# Nanobody side chains at the interface with a Flavobacteriales DUF4476 protein

The target was a DUF4476 domain-containing protein from Flavobacteriales, possibly a single domain of it.

Target sequence: MLYKQVSKSMGTKIIKSFFYINIILLTTMSSAQTVDIKVKFIKRYAYCNCIYVNNVRFDEKYLNDKFQISDKSIKEFIELGKITEHDREKIRSFTEKMAGGFYLIESPYYSESGSSNTITSMCLDFYESKELDKFIKKILKK

Starting nanobody, numbered sequentially along its chain: QVQLVESGGGLVQVGGSLRLSCVVSGSDFSTYIVGWYRQAPGKRREMVADILPFGNIYYAGSVKGRFTISRDNAKKTSYLQMNNVKPEDTGVYYCRLIGSGSYWGQGTQVTVSS

Backbone model:
């Protein structure tokens, strides 16, 4: 009788503890997944800004390039990352500071047009950088 | 005022080594790309090496495997280690900071003699 009551009461407390632990774990995992998704799309947004600012500065005809203006990937990343206007301004400013001069670097590769660049390659280096990761973590902490 | 001062140039024999330095003042050095460029007599200035703020490095094909670019952000200094130098490496070597615009040093002469 006493062992059954203690065993049943202990079993109920153990089940409730597992339930609360699982709720905490699911909540924690959901929050981590949400942050990872935001980081993912903020990084993609920063990459697009790196490409845009350097290509425009390299040749202003990029502003009206049909492939550029028809590509809505920036809007998609803003929506999927739920990136606020305030955070977009911070990301653009950081990108211009850290990566806005790549258009000035002449590539070592021959170009019949007379000028060449590696903007895409350098913007991938920016995308993969620890500096961008640290900056995004600062934005998301606030 | 941003200032760049190159040093370490001089006469070096074919196959020898030389280390160039670029000391920077008046800037937040750590956020700039640092480039090394060179100009041989009768030729246009050409890229030799670039090092990004992120540590990524780019070399001209003619120097890859022989030259090494590095940076020390604490000392606001970039280095160009030139190994196994060739006569075609002769020229004036310039460092460059690249951000929203660019800044150039005065240059240092490297002369490779046989």
């Amino acid at each position: 009788m006493l062992y059954k009551q203690v065993s049943k009461s202990m079993g109920t407390k153990i089940i409730k503890s597992f339930f609360y632990i699982n709720i905490i774990l699911l909540t924690t995992m959901s929050s981590a997944q949400t942050v990872d998704i935001k980081v993912k799309f903020i990084k993609r947004y920063a990459y697009c800004n790196c490409i845009y600012v350097n290509n425009v500065r390299f040749d202003e005809k990029y502003l009206n390039d049909k492939f550029q203006i028809s590509d809505k990937s920036i809007k998609e990343f803003i929506e999927l990352g739920k990136i606020t206007e305030h955070d977009r301004e911070k990301i653009r400013s950081f990108t211009e500071k850290m990566a806005g001069g790549f258009y000035l670097i002449e590539s070592p590769y021959y170009s019949e047009s007379g000028s060449s660049n590696t903007i895409t390659s350098m913007c991938l280096d920016f995308y993969e950088s620890k500096e961008l990761d640290k900056f995004i973590k600062k934005i998301l902490k606030k | 005022q941003v200032q760049l001062v190159e040093s370490g140039g001089g006469l070096v024999q074919v196959g020898g080594s030389l280390r160039l330095s670029c000391v920077v003042s008046g800037s937040d050095f750590s956020t700039y790309i640092v480039g090394w460029y060179r100009q041989a007599p009768g030729k246009r200035r050409e890229m030799v090496a670039d090092i990004l703020p992120f540590g990524n490095i780019y070399y001209a094909g003619s120097v890859k495997g022989r030259f090494t670019i590095s940076r020390d952000n604490a000392k606001k200094t970039s280095y160009l280690q030139m190994n196994n130098v060739k006569p075609e490496d002769t020229g004036v070597y310039y460092c460059r900071l690249i951000g929203s615009g660019s800044y150039w040093g005065q240059g240092t002469q490297v002369t490779v003699s046989s």

Nothing was measured in a laboratory: every structure was computed, and every effect was judged from the predicted interface.

## CDR3 and the aromatic residues of CDR2

The change R96F, in CDR3, was predicted to be harmful, and the starting design remained the current lead. The binder's Arg96 had formed a hydrogen bond to the backbone of target Leu104, whereas phenylalanine only grazed that residue. A phenyl ring has no donor to offer a backbone carbonyl, and it apparently gained too little nonpolar contact to compensate. Elsewhere, the binder's Phe54 stopped packing against target Asp125, so the cost may not have been entirely local.

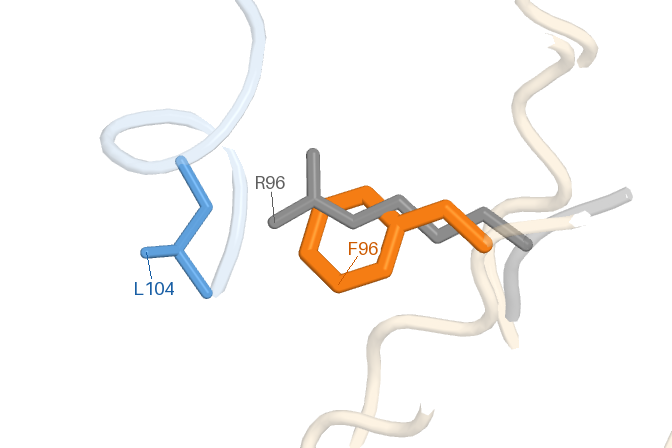
The R96F change beside target Leu104, with the old side chain in gray, the new one in orange and the target in blue. Only one of the repeated predictions is pictured each time, with dashes for its possible hydrogen bonds; the description keeps to bonds found in a majority of the models.

Y58M, in CDR2, was also predicted to do harm. The binder's Tyr58 had hydrogen-bonded to Ser121 and Asp125 while resting against Met122, all on a helical stretch of the target. The methionine mutant could not be placed with confidence, so its own contacts were unknown. Methionine keeps much of the nonpolar bulk of tyrosine but has neither ring nor hydroxyl, which suggested that bulk alone was not enough here.

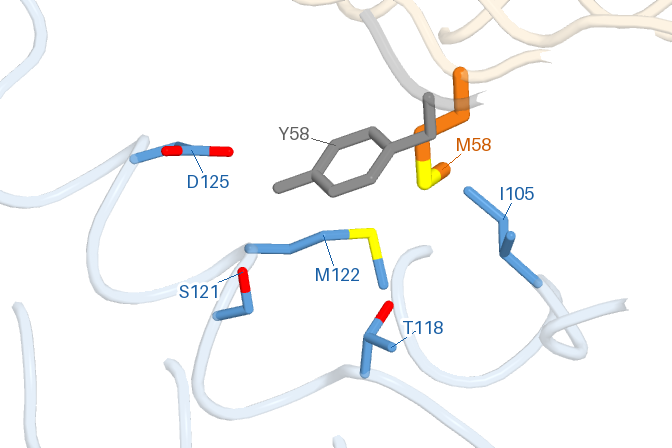
The Y58M change with target Ile105, Thr118, Ser121, Met122 and Asp125.

For F54M, in the same loop, the prediction was very harmful. Phe54 had the most extensive packing of any binder residue, lying against target Met98, Phe102, Asp125, Phe126, Ser129 and Glu131. With methionine in its place, no reliable binding arrangement emerged. Both side chains are hydrophobic, so the likely difference was shape: a flat, rigid ring can cover a surface lined by other aromatics more fully than a thin, flexible chain.

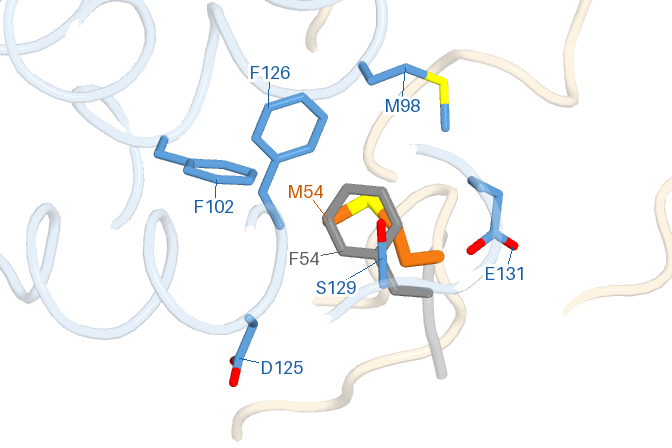
The F54M change among target Met98, Phe102, Asp125, Phe126, Ser129 and Glu131.

G101P, a change in the binder's CDR3, was predicted to be severely harmful. The binder's Gly101 had only brushed target Leu104, and the proline mutant had no dependable pose, so lost contacts did not explain the result. One possibility was that the loop needed a backbone conformation open to glycine but closed to proline, whose ring restricts the chain and removes its amide hydrogen.

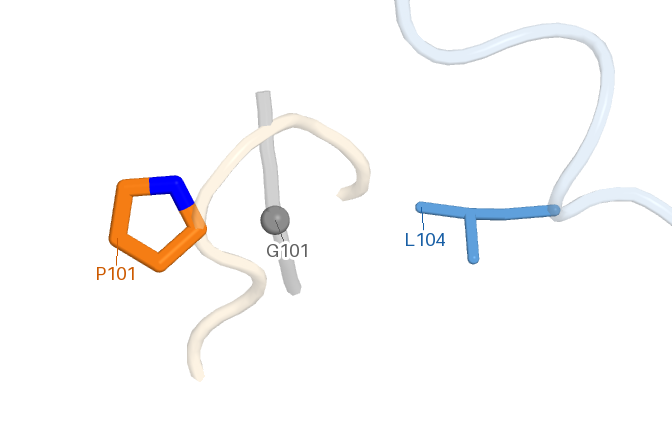
The binder's G101P change next to target Leu104.

## CDR2 beside target Asp125

A harmful effect was predicted for N56I. The binder's Asn56 had both packed against target Asp125 and hydrogen-bonded to it, while the position of the isoleucine mutant on the target was uncertain. An amide is a natural partner for a carboxylate. Isoleucine is of similar size, but it would probably have shielded the charge from water without supplying a hydrogen bond in return.

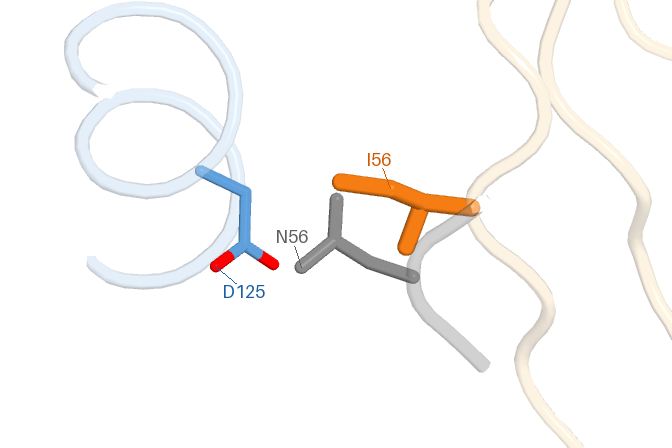
The N56I change beside target Asp125.

The Y58E mutant carried a change predicted to be highly harmful. In place of the tyrosine's hydrogen bonds to target Ser121 and Asp125 and its packing on Met122, there was no trustworthy pose to inspect. Glutamate lacks the ring and, when ionized, cannot donate a hydrogen bond. It would also have brought a negative charge close to Asp125, which may be why it fared worse than methionine.

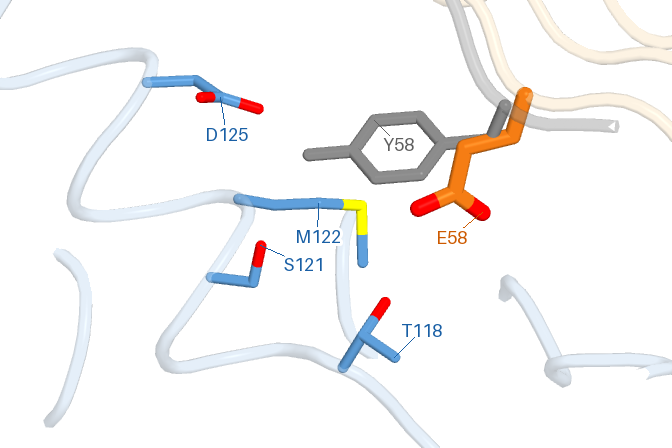
The Y58E change with target Thr118, Ser121, Met122 and Asp125.

## The CDR loops along the target's helical face

I33N, in CDR1, was predicted to be helpful, and this mutant became the current lead. The binder's Ile33 had packed against target Phe102 and Ile105, and asparagine kept the same partners. The new contact appeared elsewhere, where framework Tyr37 came to rest against target Glu106. Local contacts did not explain why a polar residue should do better beside hydrophobic ones. Removing the branch near the backbone may have let the nanobody settle a little differently.

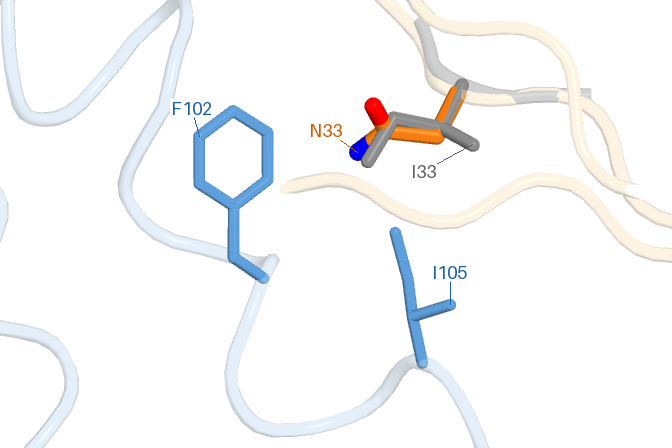
The I33N change against target Phe102 and Ile105.

Introduced into this new background, G99R was predicted to be harmful. The binder's Gly99, in CDR3, had made only glancing contact with target Gly100 and Gly101. Arginine packed against target Lys97, and its backbone formed a hydrogen bond with the backbone of target Gly101. The mutant therefore gained contacts and still fell behind. Placing a positive charge beside a lysine, or giving up the flexibility of glycine, could have outweighed the additions.

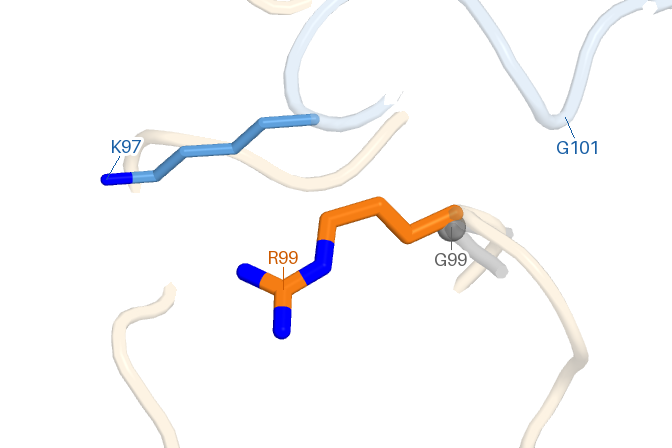
The binder's G99R change near target Lys97 and Gly101.

Y58S, in CDR2, was predicted to be strongly harmful. The binder's tyrosine had reached target Ser121, Met122 and Asp125, but the serine mutant yielded no convincing arrangement. Serine retains a hydroxyl, though on a side chain probably too short to reach the same partners or cover Met122. Taken with methionine and glutamate, it suggested that the site favored a ring and a hydroxyl together, the ring both packing and holding the polar group at the required distance.

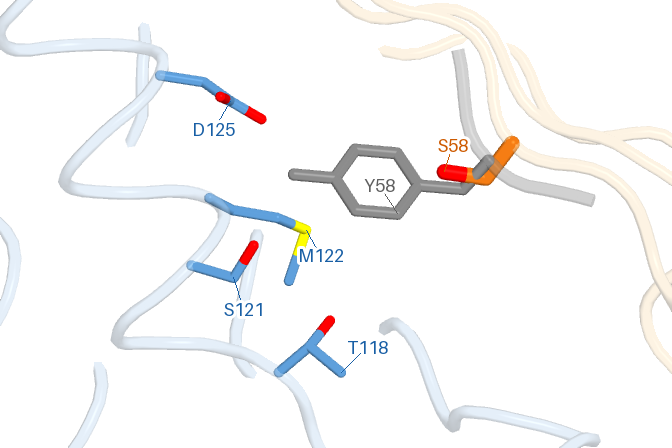
The Y58S change with target Thr118, Ser121, Met122 and Asp125.

A second change at CDR1 position 33, N33F, was expected to be very harmful. The binder's Asn33 had sat against target Phe102 and Ile105, and with phenylalanine the complex could no longer be modelled confidently. Hydrophobic neighbors might seem to invite an aromatic ring. Yet isoleucine and asparagine had both been accommodated despite their different polarity, so the simplest inference was that space was limited and the ring too large.

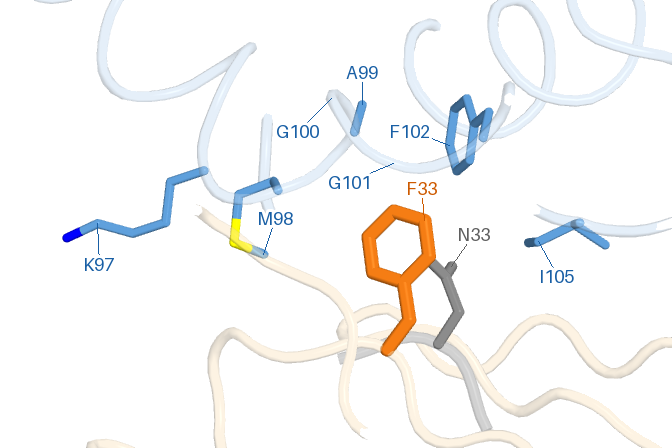
The N33F change beside the target segment from Lys97 to Phe102, together with Ile105.

## The length of CDR2

The prediction for I57P was helpful, and the mutant, which also carried I33N, took over as the current lead. Neither isoleucine nor proline at this binder position made a persistent contact with the target, so the contacts offered no explanation. Residue 57 does, however, lie between the binder's Asn56 and Tyr58, both hydrogen-bonded to target Asp125. Proline may have stiffened the backbone in a shape that presented these neighbors well.

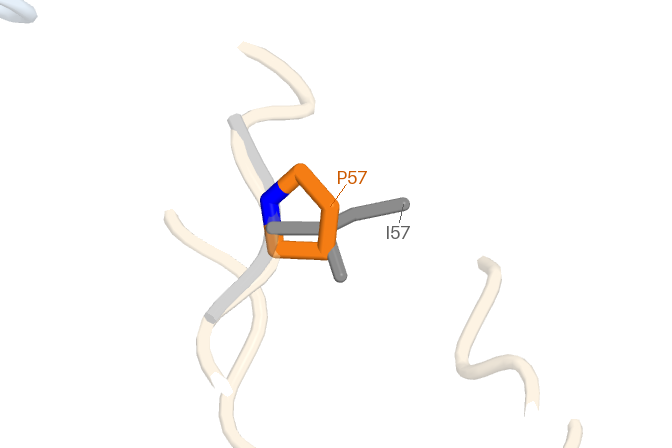
The I57P change, with no target residue near enough to be drawn.

F54S was predicted to be severely harmful. The binder's phenylalanine had spanned the patch formed by target Met98, Phe102, Asp125, Phe126, Ser129 and Glu131, and the serine mutant found no secure placement. A small polar side chain would have left most of this surface uncovered. Given that even methionine had not sufficed, the result was consistent with a need for the ring's broad nonpolar face.

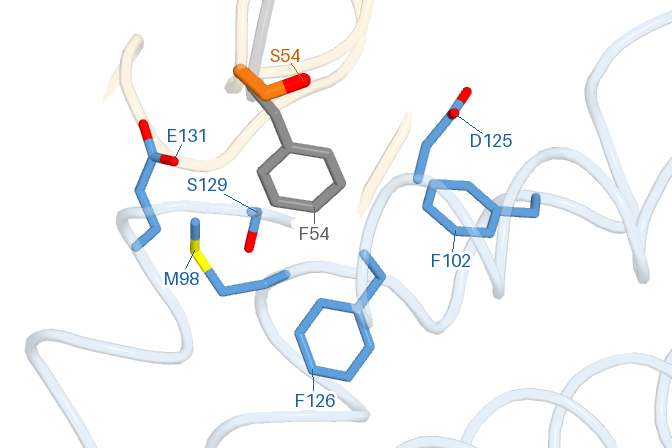
The F54S change, overlaid on the earlier design's pose, with target Met98, Phe102, Asp125, Phe126, Ser129 and Glu131.

The change D50V was predicted to be very helpful and joined I33N and I57P in the current lead. The binder's Asp50 had packed against target Ile105, and valine did likewise, so the partner stayed the same while the chemistry differed. A carboxylate pressed against a hydrocarbon side chain gives up favorable interactions with water and receives little in exchange. Valine, of similar size, probably removed that penalty and gave Ile105 a matching hydrophobic surface.

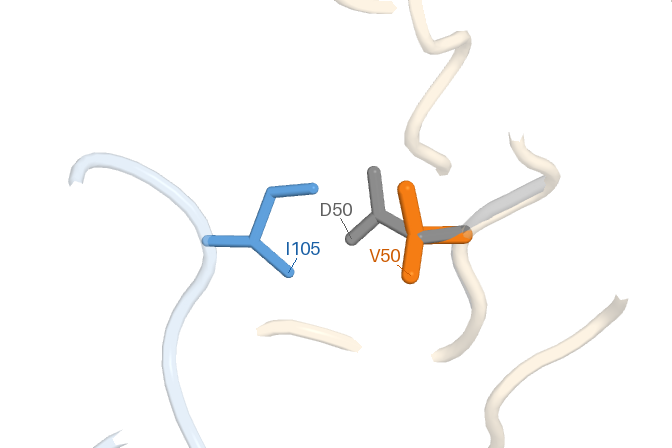
The D50V change against target Ile105.

In this background, F54R was predicted to be highly harmful. The contacts of the binder's ring with target Met98, Phe102, Phe126 and the surrounding polar residues gave way to a complex too uncertain to interpret. Arginine might in principle have paired with target Asp125 or Glu131, but there was no evidence that it did. The nonpolar part of the patch seemed to matter more than the acids beside it, and a long, charged chain would cover that part poorly.

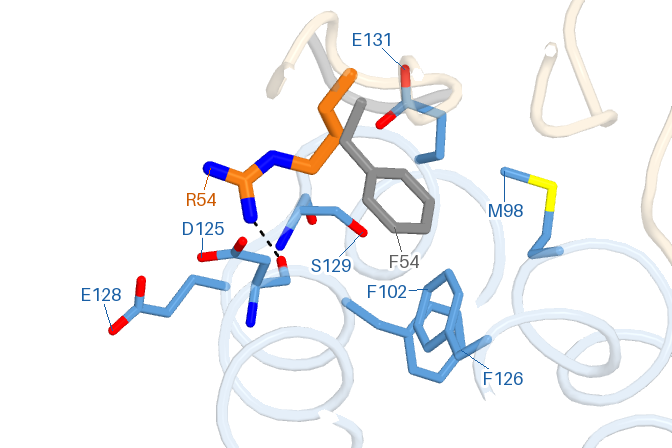
The F54R change among target Met98, Phe102, Asp125, Phe126, Glu128, Ser129 and Glu131.

F54N, too, was predicted to be very harmful. Whereas the binder's Phe54 had packed across the site from target Met98 to Glu131, the asparagine mutant could not be reliably positioned. An amide is planar, but it is much smaller and more polar than a phenyl ring. Hydrophobic, small, charged and amide replacements had now all incurred large predicted losses, pointing to aromatic size and shape as the property they lacked.

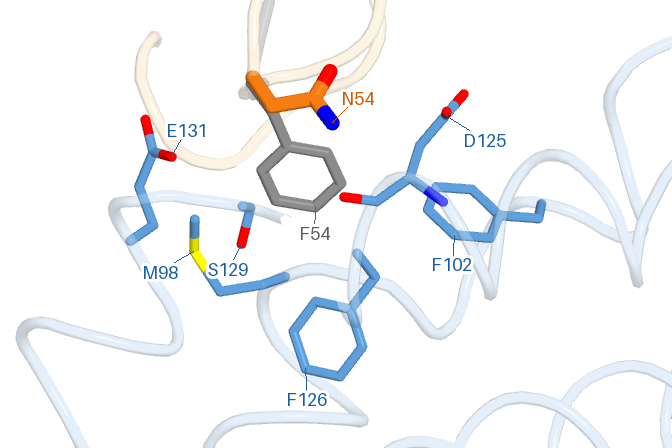
The F54N change, superimposed on the earlier design's pose, with target Met98, Phe102, Asp125, Phe126, Ser129 and Glu131.

Y59I was predicted to be harmless, performing about as well as the current lead, and was not carried forward. The binder's Tyr59 had only skimmed Pro108 in a target loop, and isoleucine did the same. Unlike its neighbor Tyr58, this residue lay at the margin of the interface, where the ring and hydroxyl appeared to contribute little.

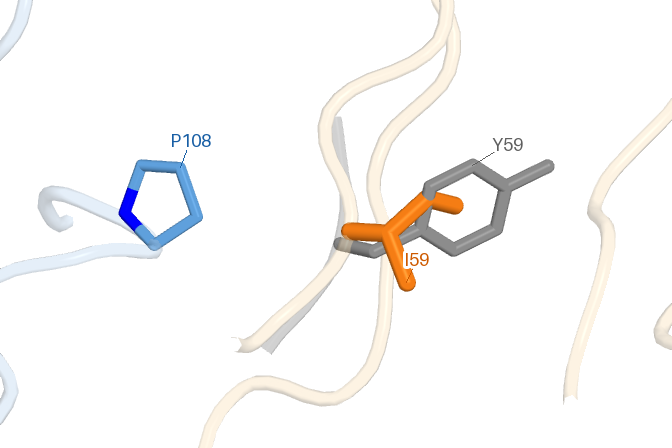
The Y59I change near target Pro108.

For P53H, the predicted effect was strongly harmful. The binder's Pro53 had lightly touched target Met98 and Glu131, whereas histidine packed against Met98 and hydrogen-bonded to its backbone. The binder's Met47 also gained contact with target Pro108, and its Arg96 recovered the bond to the Leu104 backbone, which was absent from the current lead. In CDR1, however, Thr31 lost target Lys97 and Met98, and Asn33 lost target Phe102. The larger side chain may have wedged CDR1 away from the helix, and removing proline may also have loosened the turn that carried Phe54.

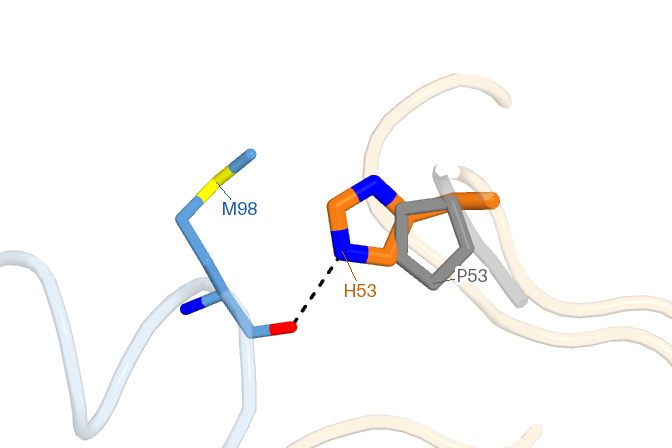
The P53H change beside target Met98.

## The assembled interface

The best design overall was I33N + D50V + I57P. It was predicted to be a large improvement on the starting nanobody, and its interface was modelled with confidence.

Final sequence: QVQLVESGGGLVQVGGSLRLSCVVSGSDFSTYNVGWYRQAPGKRREMVAVILPFGNPYYAGSVKGRFTISRDNAKKTSYLQMNNVKPEDTGVYYCRLIGSGSYWGQGTQVTVSS

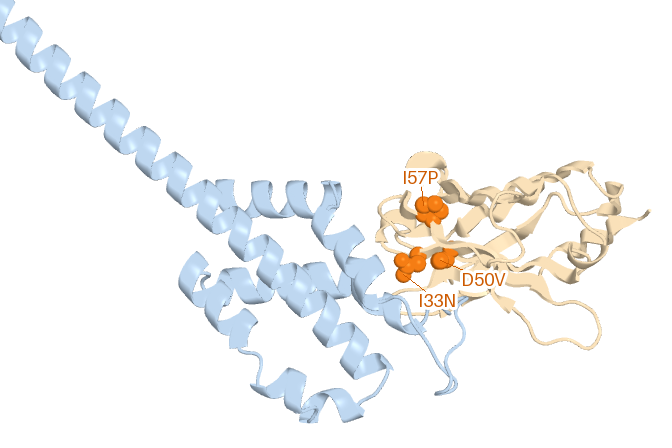
The whole final complex, with the target in pale blue, the binder in pale orange and the side chains that differ from the start as orange spheres.

## What the target wants from a binder

The predictions favored an interface carried mainly by CDR2. Binder position 54 called for phenylalanine against target Met98, Phe102 and Phe126, with Leu52 packing nearby on target Phe102, Met122 and Asp125. Around target Asp125, the preference was for neutral hydrogen-bonding side chains: asparagine at binder position 56 and tyrosine at 58, the latter also engaging target Ser121 and Met122.

Target Ile105 was best met by compact residues, with valine at binder position 50 and asparagine at 33. Proline was favored at binder positions 53 and 57, and glycine at 99 and 101, possibly for reasons of loop shape. Arginine was preferred to phenylalanine at 96, although its hydrogen bond did not persist in the final model. Other binder contacts in that model were not tested by substitution: Thr31 on target Lys97 and Met98, Ile98 on Leu104 and Ile105, and framework Tyr37 and Met47 on Glu106.

The predictions argued against nonaromatic replacements at binder positions 54 and 58, an acid facing target Ile105 or Asp125, and bulky side chains at binder positions 33, 53 and 99. They favored matching the size and chemistry of existing contacts over simply adding new ones.